User: The target is a RelE/StbE family addiction module toxin from Parabacteroides: MATEVVWTEPALDELNGIYTYYNEYKSEATAVKLFNAIVDASERLAIFPEMGGIEELLRDRQKCYRSMIESNYKIVYYIEKKNIYIASIWDCRQNPLRLLDRLK

The starting design is a 64-residue minibinder: QNEDHKSLSRRKLSSFLKILESLLKAAKKKAKKSKGSGKKGSFSPAFRVLKRMAKIVKSQLKAQ

Structure prediction before any mutation:
């Protein structure tokens, strides 16, 4: 089967929150551009699953988390059974130790 | 390997999709009224974002 990108519920909540935040507090144009950039980046992972580097803060987890930077956000994902699972769209401006608490 | 994990995710995805579809329906209705002319109402870039997000959610539900 072809590699598929699967969005976890927390990641979808985060994506929606990013869009609504920027649309409300910045501009529709900024929100649209950011939303599309994040989703476009996620779709490239289906083509190049290992393009994101291993996420060092999470290397002790059972899953092998990877990440790539898009704008001010980190797309955190893992590969399982030929699928890409988007685990979090993480704001890089936050304390990175909070990412540890979010992804067990 | 509990159904708890998957059924919560499925339930929340379904609710989210319903919200997205409601917003898309309202946006189509509004675009139709405000333009009143032309072949197709002007759909904003924000509407296309909602449509793209709804497509993602729908795909996740179908894959399960």
């Amino acid at each position: 089967m072809a590699t598929e990108v699967v969005w976890t519920e927390p990641a979808l909540d985060e994506l929606n929150g990013i869009y609504t935040y920027y649309n409300e507090y910045k501009s529709e144009a900024t929100a649209v551009k950011l939303f599309n950039a994040i989703v476009d980046a996620s779709e490239r992972l289906a083509i190049f699953p290992e393009m994101g580097g291993i996420e060092e803060l999470l290397r002790d987890r059972q899953k092998c988390y990877r990440s790539m930077i898009e704008s001010n956000y980190k797309i955190v994902y893992y590969i399982e059974k030929k699928n890409i699972y988007i685990a979090s769209i993480w704001d890089c401006r936050q304390n990175p130790l909070r990412l540890l608490d979010r992804l067990k | 390997q509990n159904e708890d994990h998957k059924s919560l995710s499925r339930r929340k995805l379904s609710s989210f999709l319903k919200i997205l579809e409601s917003l898309l329906k309202a946006a189509k209705k509004k675009a139709k009224k405000s333009k009143g002319s032309g072949k197709k109402g002007s759909f904003s870039p924000a509407f296309r974002v909602l449509k793209r997000m709804a497509k993602i959610v729908k795909s996740q539900l179908k894959a399960q």

Where is the site?

Expert: It spans the target's helical residues from Glu9 to Glu43 and neighbouring strands, including Glu4 to Trp7. All structures and binding effects here are computed, not measured. The starting design, our first lead, has no reliably predicted pose.

User: Does F16A+A46L+R52D strengthen predicted binding?

Expert: The old residues have no dependable contacts. No, predicted binding gets weaker, and the pose remains uncertain.

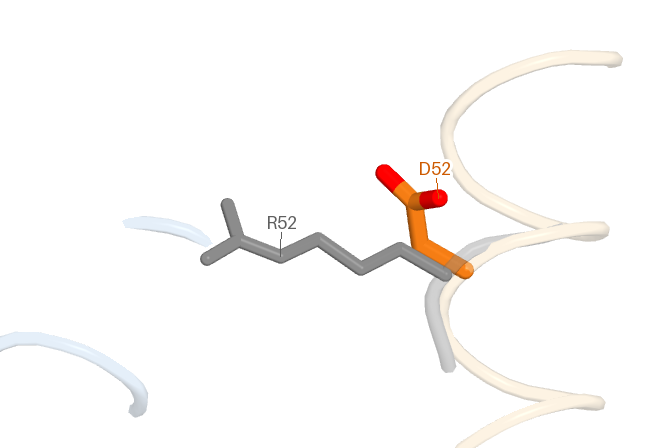
R52D, with the old binder overlaid on the new pose (old side chain gray, new orange); target residues, blue elsewhere, are too distant to appear. These views use one predicted model apiece and draw its polar contacts as dashes; the text follows the consensus of the predictions, so the two can differ.

User: Which direction does computed affinity move with L8F+L13F+R52V?

Expert: These positions also lack known partners. It moves downward, and the added hydrophobic bulk brings no settled pose.

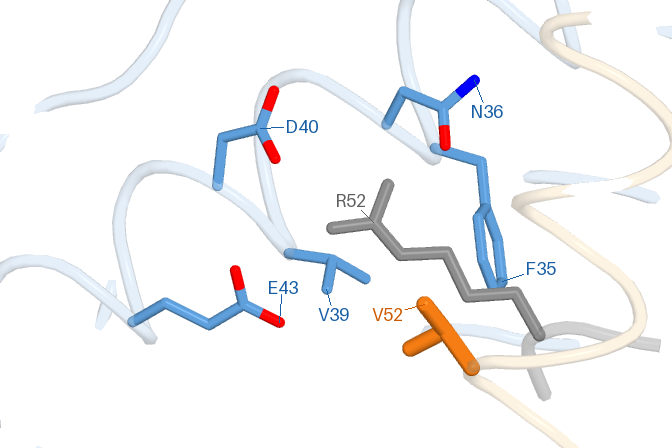
R52V with target Phe35, Asn36, Val39, Asp40 and Glu43.

User: Tighter or looser after L8I+R52E+Q60E?

Expert: Again there are no starting contacts to cite. Looser, the prediction says, with the binder's placement still unresolved.

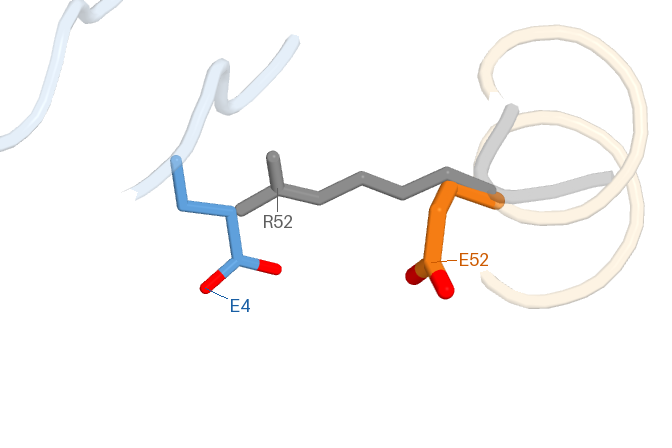
R52E with target Glu4, the old binder overlaid on the new pose.

User: Is binding gained or reduced with V49T+V57W?

Expert: Neither valine has an established partner. Predicted binding is reduced, with no trustworthy interface to explain why.

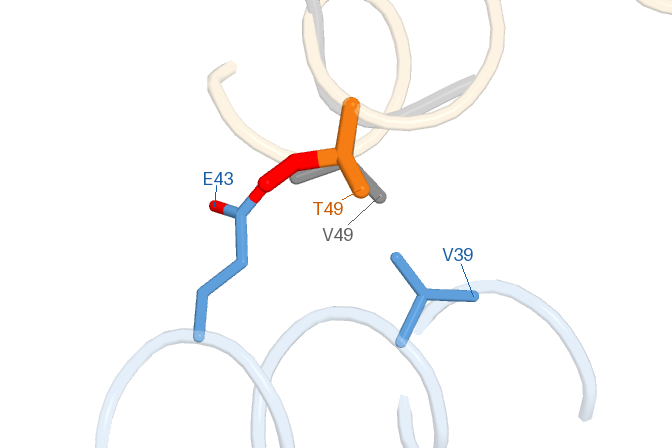
V49T with target Val39 and Glu43, the old binder overlaid on the new pose.

User: Does V49L+R52A+A63L strengthen binding?

Expert: All three lie in the binder's second helix, without defined contacts. No, modelled binding weakens and the pose stays doubtful. The starting design remains the current lead.

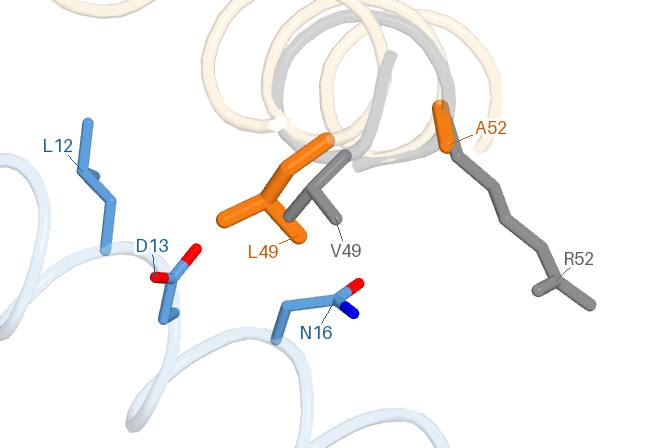
V49L+R52A with target Leu12, Asp13 and Asn16, the old binder overlaid on the new pose.

User: Which way does affinity move with I56L+S59T?

Expert: Both are second-helix residues with no assignable contacts. Predicted affinity moves sharply upward, and a credible pose appears. Binder Leu56 packs against target Trp7 and Leu12, and Thr59 against target Glu4. Leucine branches farther from the backbone than isoleucine and may fit this hydrophobic patch better, though neither replacement is tested alone. This becomes the current lead.

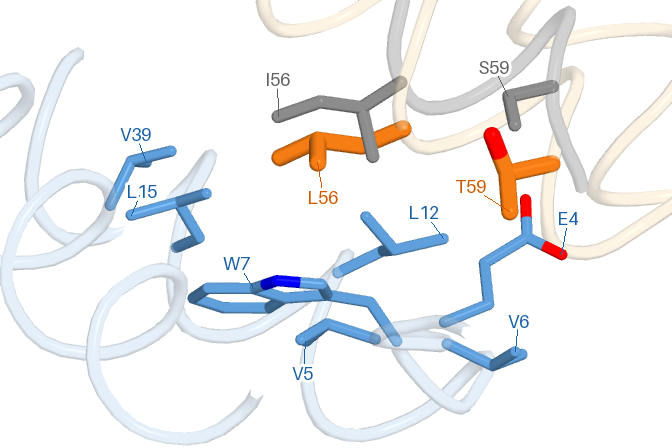
I56L+S59T with target Glu4, Val6, Trp7, Leu12 and Val39.

User: Tighter or looser after K12N+V49Y?

Expert: Binder Lys12, in the first helix, grazes target Glu9, while Val49 rests on target Tyr19, Val32 and Phe35. Looser, as modelled. Asn12 has no stable contact. Tyr49 keeps both aromatic partners and hydrogen-bonds to target Asn16, but loses Val32. The new bond may not repay the lost packing and positive charge.

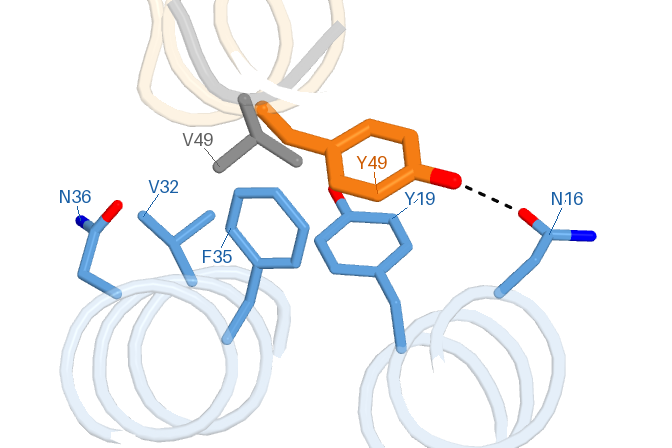
V49Y with target Asn16, Tyr19, Val32, Phe35 and Asn36.

User: Is binding gained or reduced with S9D+L56Y+A63L?

Expert: Binder Ser9 brushes target Glu9, Leu56 sits on target Trp7 and Leu12, and Ala63 meets target Val6. Predicted binding is greatly reduced, and the pose becomes unreliable. Tyrosine may crowd the hydrophobic patch, and aspartate may repel Glu9.

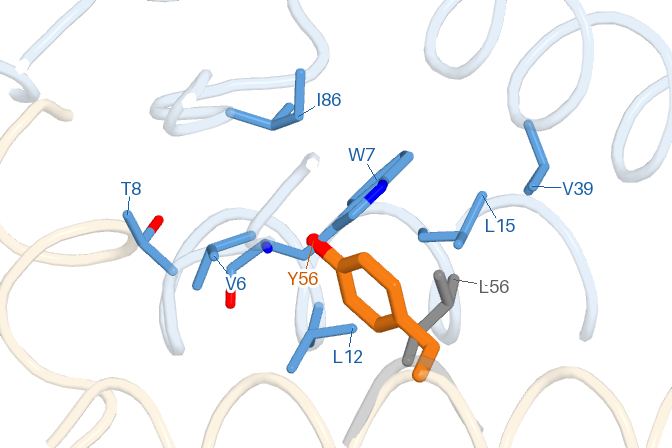
L56Y, overlaid on the earlier pose, with target Trp7, Leu12, Leu15 and Val39.

User: Does S9K+R52Y+M53V strengthen binding?

Expert: Besides Ser9's light contact, binder Arg52 packs on target Phe35 and Val39, hydrogen-bonds to Asn36, and forms salt bridges with Asp40 and Glu43. Binder Met53 lies against target Leu15, Asn16 and Phe35. No, computed binding gets much weaker, with no dependable pose. Tyrosine cannot make those salt bridges and valine lacks methionine's reach, so either could be responsible.

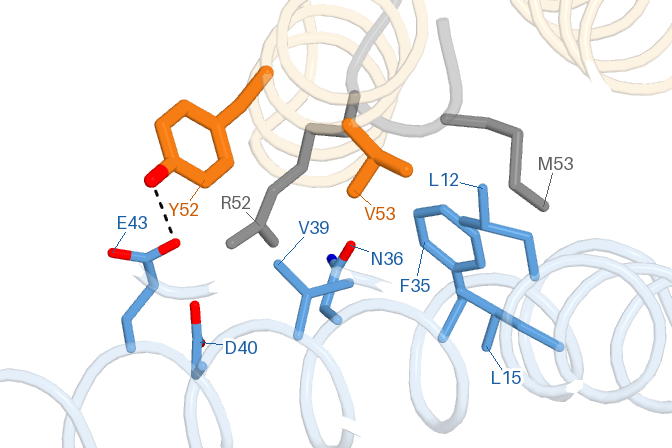
R52Y+M53V with target Leu15, Phe35, Asn36, Asp40 and Glu43.

User: Which direction does affinity move with S22E+A46V?

Expert: Binder Ser22 has no consistent partner, and Ala46 touches target Glu28. Predicted affinity essentially stays put. Glu22 finds no partner either, and Val46 keeps the same contact, suggesting room for a small increase in size. The current lead is unchanged.

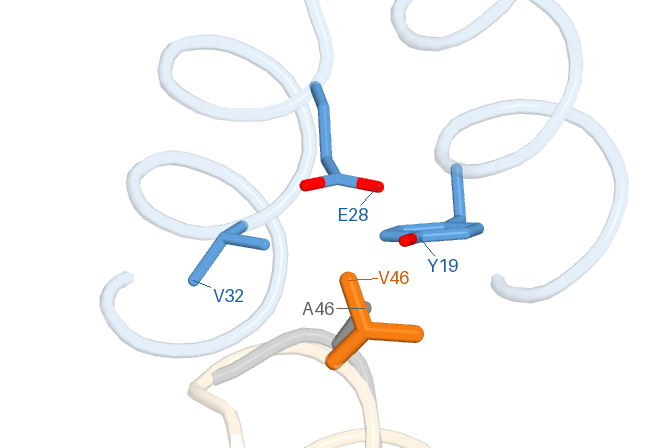
A46V with target Tyr19, Glu28 and Val32.

User: Tighter or looser after L13I+A46F?

Expert: Binder Leu13 leans on target Glu9, and Ala46 on target Glu28. Much looser in the prediction, with no clear pose. Phenylalanine may be too large where valine fits, or isoleucine's branching may disturb the first helix.

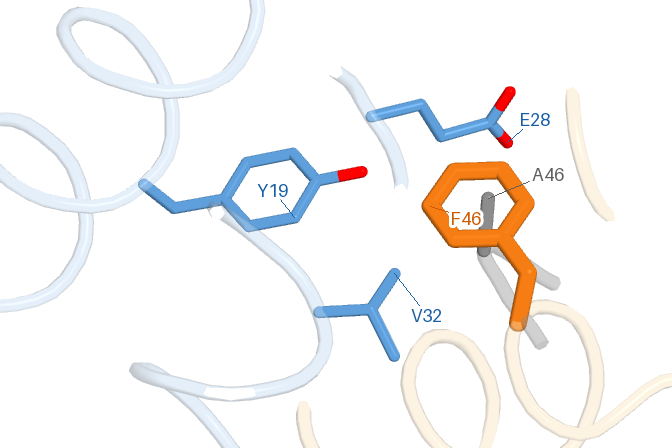
A46F with target Tyr19, Glu28 and Val32.

User: Is binding gained or reduced with F16L+A63L?

Expert: Binder Phe16 packs against target Asn16, and Ala63 against target Val6. Modelled binding is reduced. Leu63 keeps its contact, but Leu16 only skims the asparagine, so losing the broad aromatic face is the likelier cost.

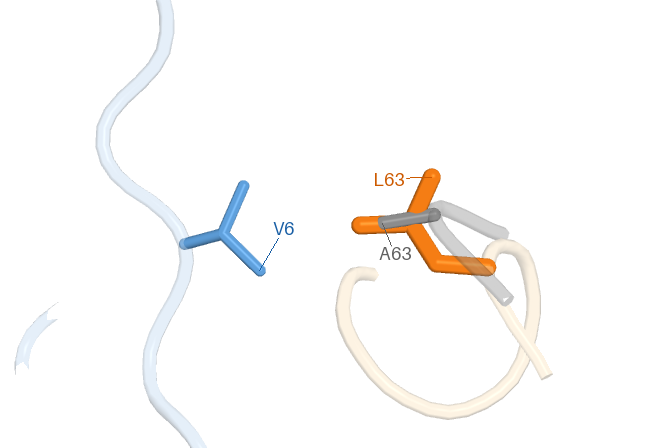
A63L with target Val6.

User: Does F16A+L56S strengthen binding?

Expert: Binder Phe16 covers target Asn16, and Leu56 covers target Trp7 and Leu12. No, predicted binding gets far weaker and the pose is no longer credible. Both replacements remove nonpolar surface, and a small, polar serine probably suits the tryptophan patch poorly.

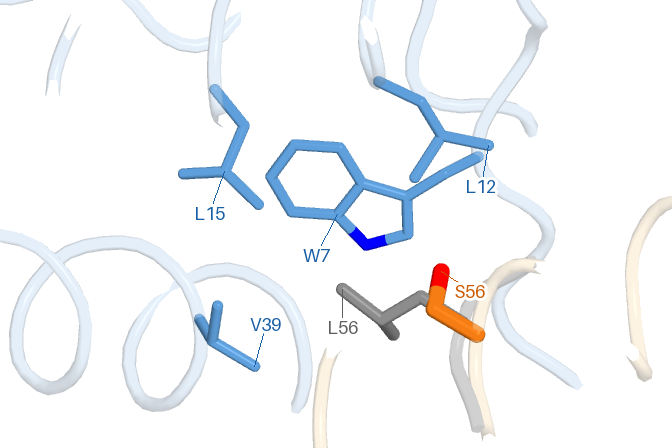
L56S, overlaid on the earlier pose, with target Trp7, Leu12, Leu15 and Val39.

User: Which way does affinity move with S9A+F16A?

Expert: Binder Ser9 just reaches target Glu9, and Phe16 rests on target Asn16. Computed affinity moves downward. Ala9 now packs against Glu9, but Ala16 has no lasting contact, which probably outweighs that gain. The pose survives, suggesting that L56S contributed to the previous trial's larger drop.

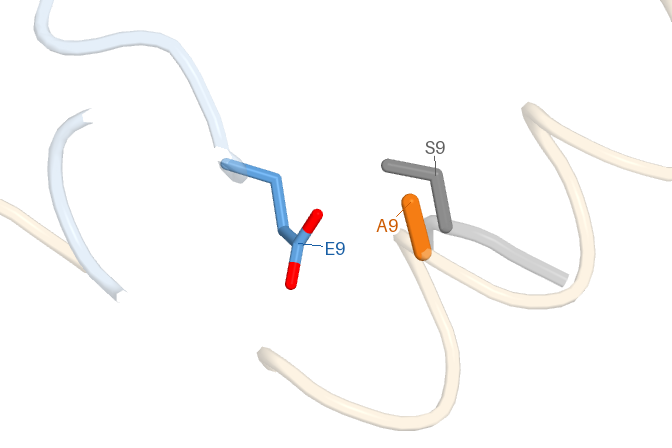
S9A with target Glu9.

User: Tighter or looser after S9A+A46V+K62R?

Expert: Binder Ser9 grazes target Glu9, Ala46 touches target Glu28, and Lys62 has no regular partner. Tighter, as predicted. Ala9 packs on Glu9, Val46 stays on Glu28, and Arg62 forms a salt bridge with target Glu4. Binder Leu13 also gains target Leu12. Since A46V earlier belonged to a neutral pair, the bridge and the helix-favoring alanine are plausible contributors, though neither is isolated. All three carry forward in the current lead.

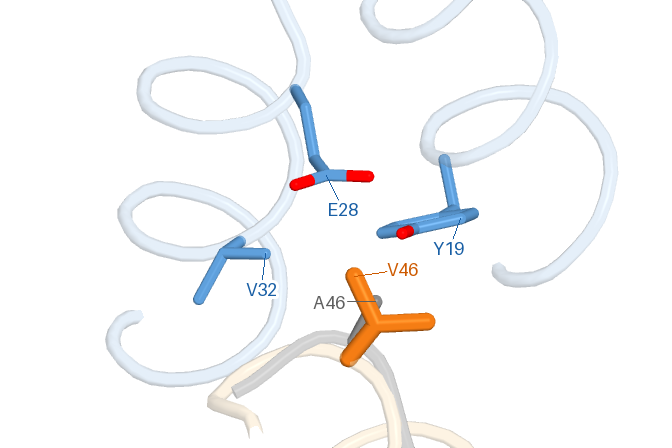
A46V with target Tyr19, Glu28 and Val32.

User: Is binding gained or reduced with K12R+F16A?

Expert: Binder Lys12 lightly touches target Glu9, and Phe16 lies on target Asn16. Predicted binding is reduced. Arg12 remains marginal and Ala16 loses its partner. Binder Met53 trades target Leu15 and Asn16 for Leu12, which binder Leu13 leaves. The phenylalanine may therefore help position its neighbours too.

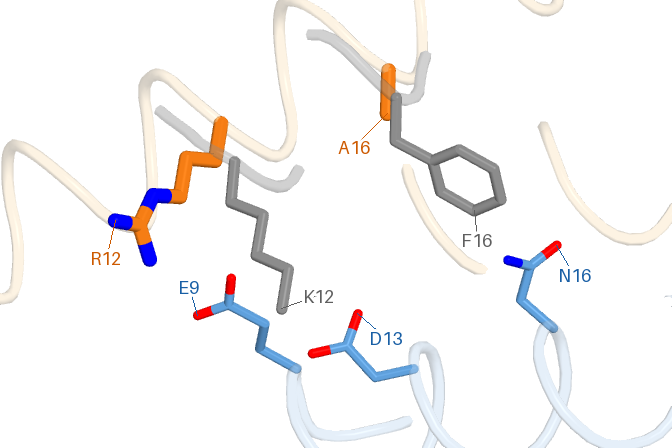
K12R+F16A with target Glu9, Asp13 and Asn16.

User: Does A9Q+M53L strengthen binding?

Expert: Binder Ala9 meets target Glu9, and Met53 spans target Leu15, Asn16 and Phe35. No, modelled binding gets much weaker. Gln9 keeps its contact, but Leu53 retains only Phe35, and binder Leu13 and Gln60 both lose target Leu12. A branched side chain seems unable to follow methionine's long, flexible path, though glutamine's size may also matter.

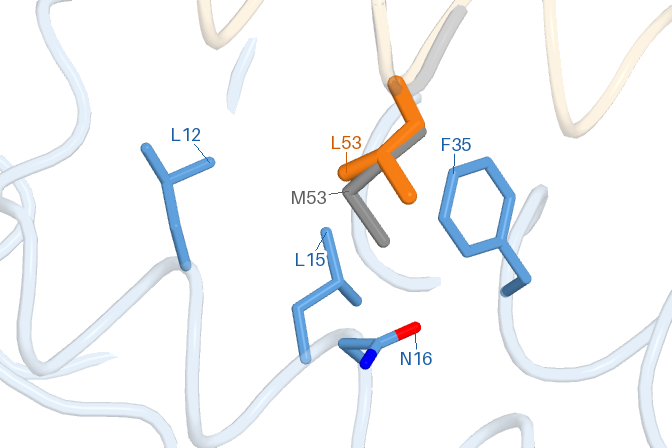
M53L with target Leu12, Leu15, Asn16 and Phe35.

User: Which direction does affinity move with F16L+M53I?

Expert: Binder Phe16 and Met53 share target Asn16, and Met53 also reaches Leu15 and Phe35. Predicted affinity moves steeply downward, leaving no reliable pose. Altering both probably undermines the shared patch, consistent with the earlier losses at these positions.

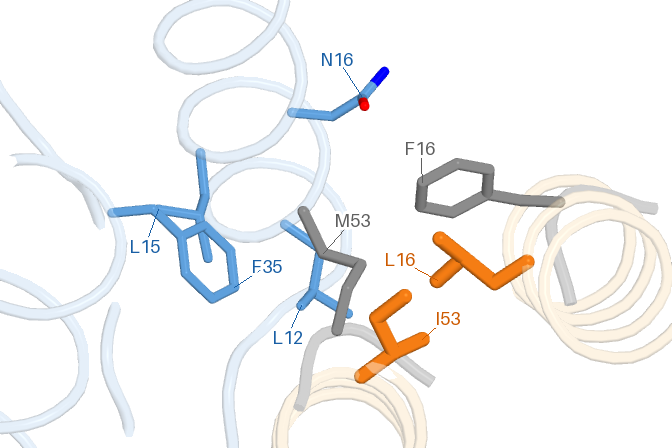
F16L+M53I, overlaid on the earlier pose, with target Leu12, Leu15, Asn16 and Phe35.

User: Tighter or looser after Q60A+A63H?

Expert: Binder Gln60 packs on target Leu12, and Ala63 on target Val6. Tighter, by the prediction. His63 keeps Val6 and adds a hydrogen bond to target Glu4, while Ala60 only brushes target Val6, Trp7 and Leu12. Binder Thr59 shifts from Glu4 to Val6, and Lys12 settles against target Glu9, although binder Leu13 and Val57 lose target Leu12. Histidine offers a polar bond that leucine could not, and the smaller alanine may let the helix resettle. This pair joins the current lead.

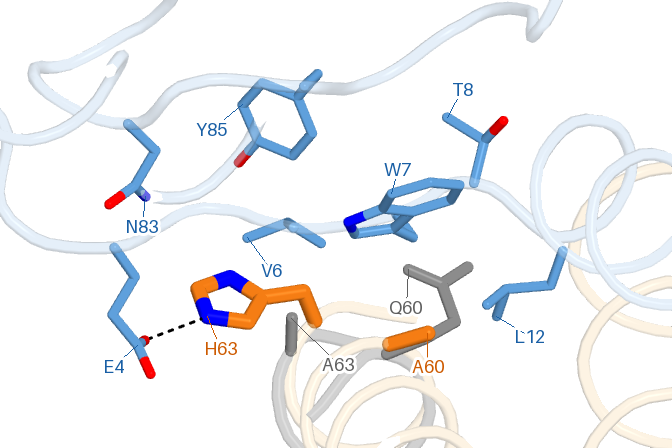
Q60A+A63H with target Glu4, Val6, Trp7 and Leu12.

User: Which design is best overall?

Expert: The one carrying S9A+A46V+I56L+S59T+Q60A+K62R+A63H: QNEDHKSLARRKLSSFLKILESLLKAAKKKAKKSKGSGKKGSFSPVFRVLKRMAKLVKTALRHQ

Its interface is confidently modelled, and its predicted binding is far stronger than the start's.

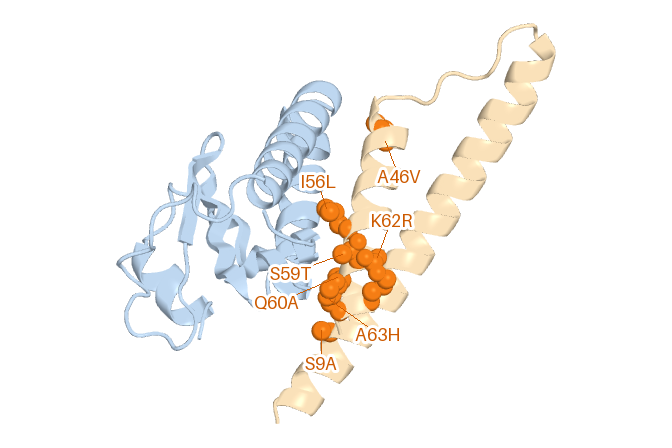
The final complex, target pale blue and binder pale orange, with side chains that differ from the start as orange spheres.

User: What does this target want from a binder?

Expert: The predictions favor a hydrophobic stripe along the binder's second helix: compact Val49 on target Tyr19, Val32 and Phe35, flexible Met53 on target Leu15, Asn16 and Phe35, and Leu56 on target Trp7, Leu12 and Val39. Beside it, they favor partners for the target's acids: binder Arg52 for Asp40 and Glu43, and binder Arg62 and His63 for Glu4, with Thr59 on target Val6 and a small residue at binder position 60. From the first helix, they favor aromatic Phe16 against target Asn16, and Ala9, Lys12 and Leu13 around target Glu9.

Since every replacement came in combination, the cautions are inferences. The predictions argue against shrinking binder Phe16, putting branched residues at 53, removing Arg52's charge, placing large aromatics at 46, 49 or 56, or giving position 56 a small polar side chain.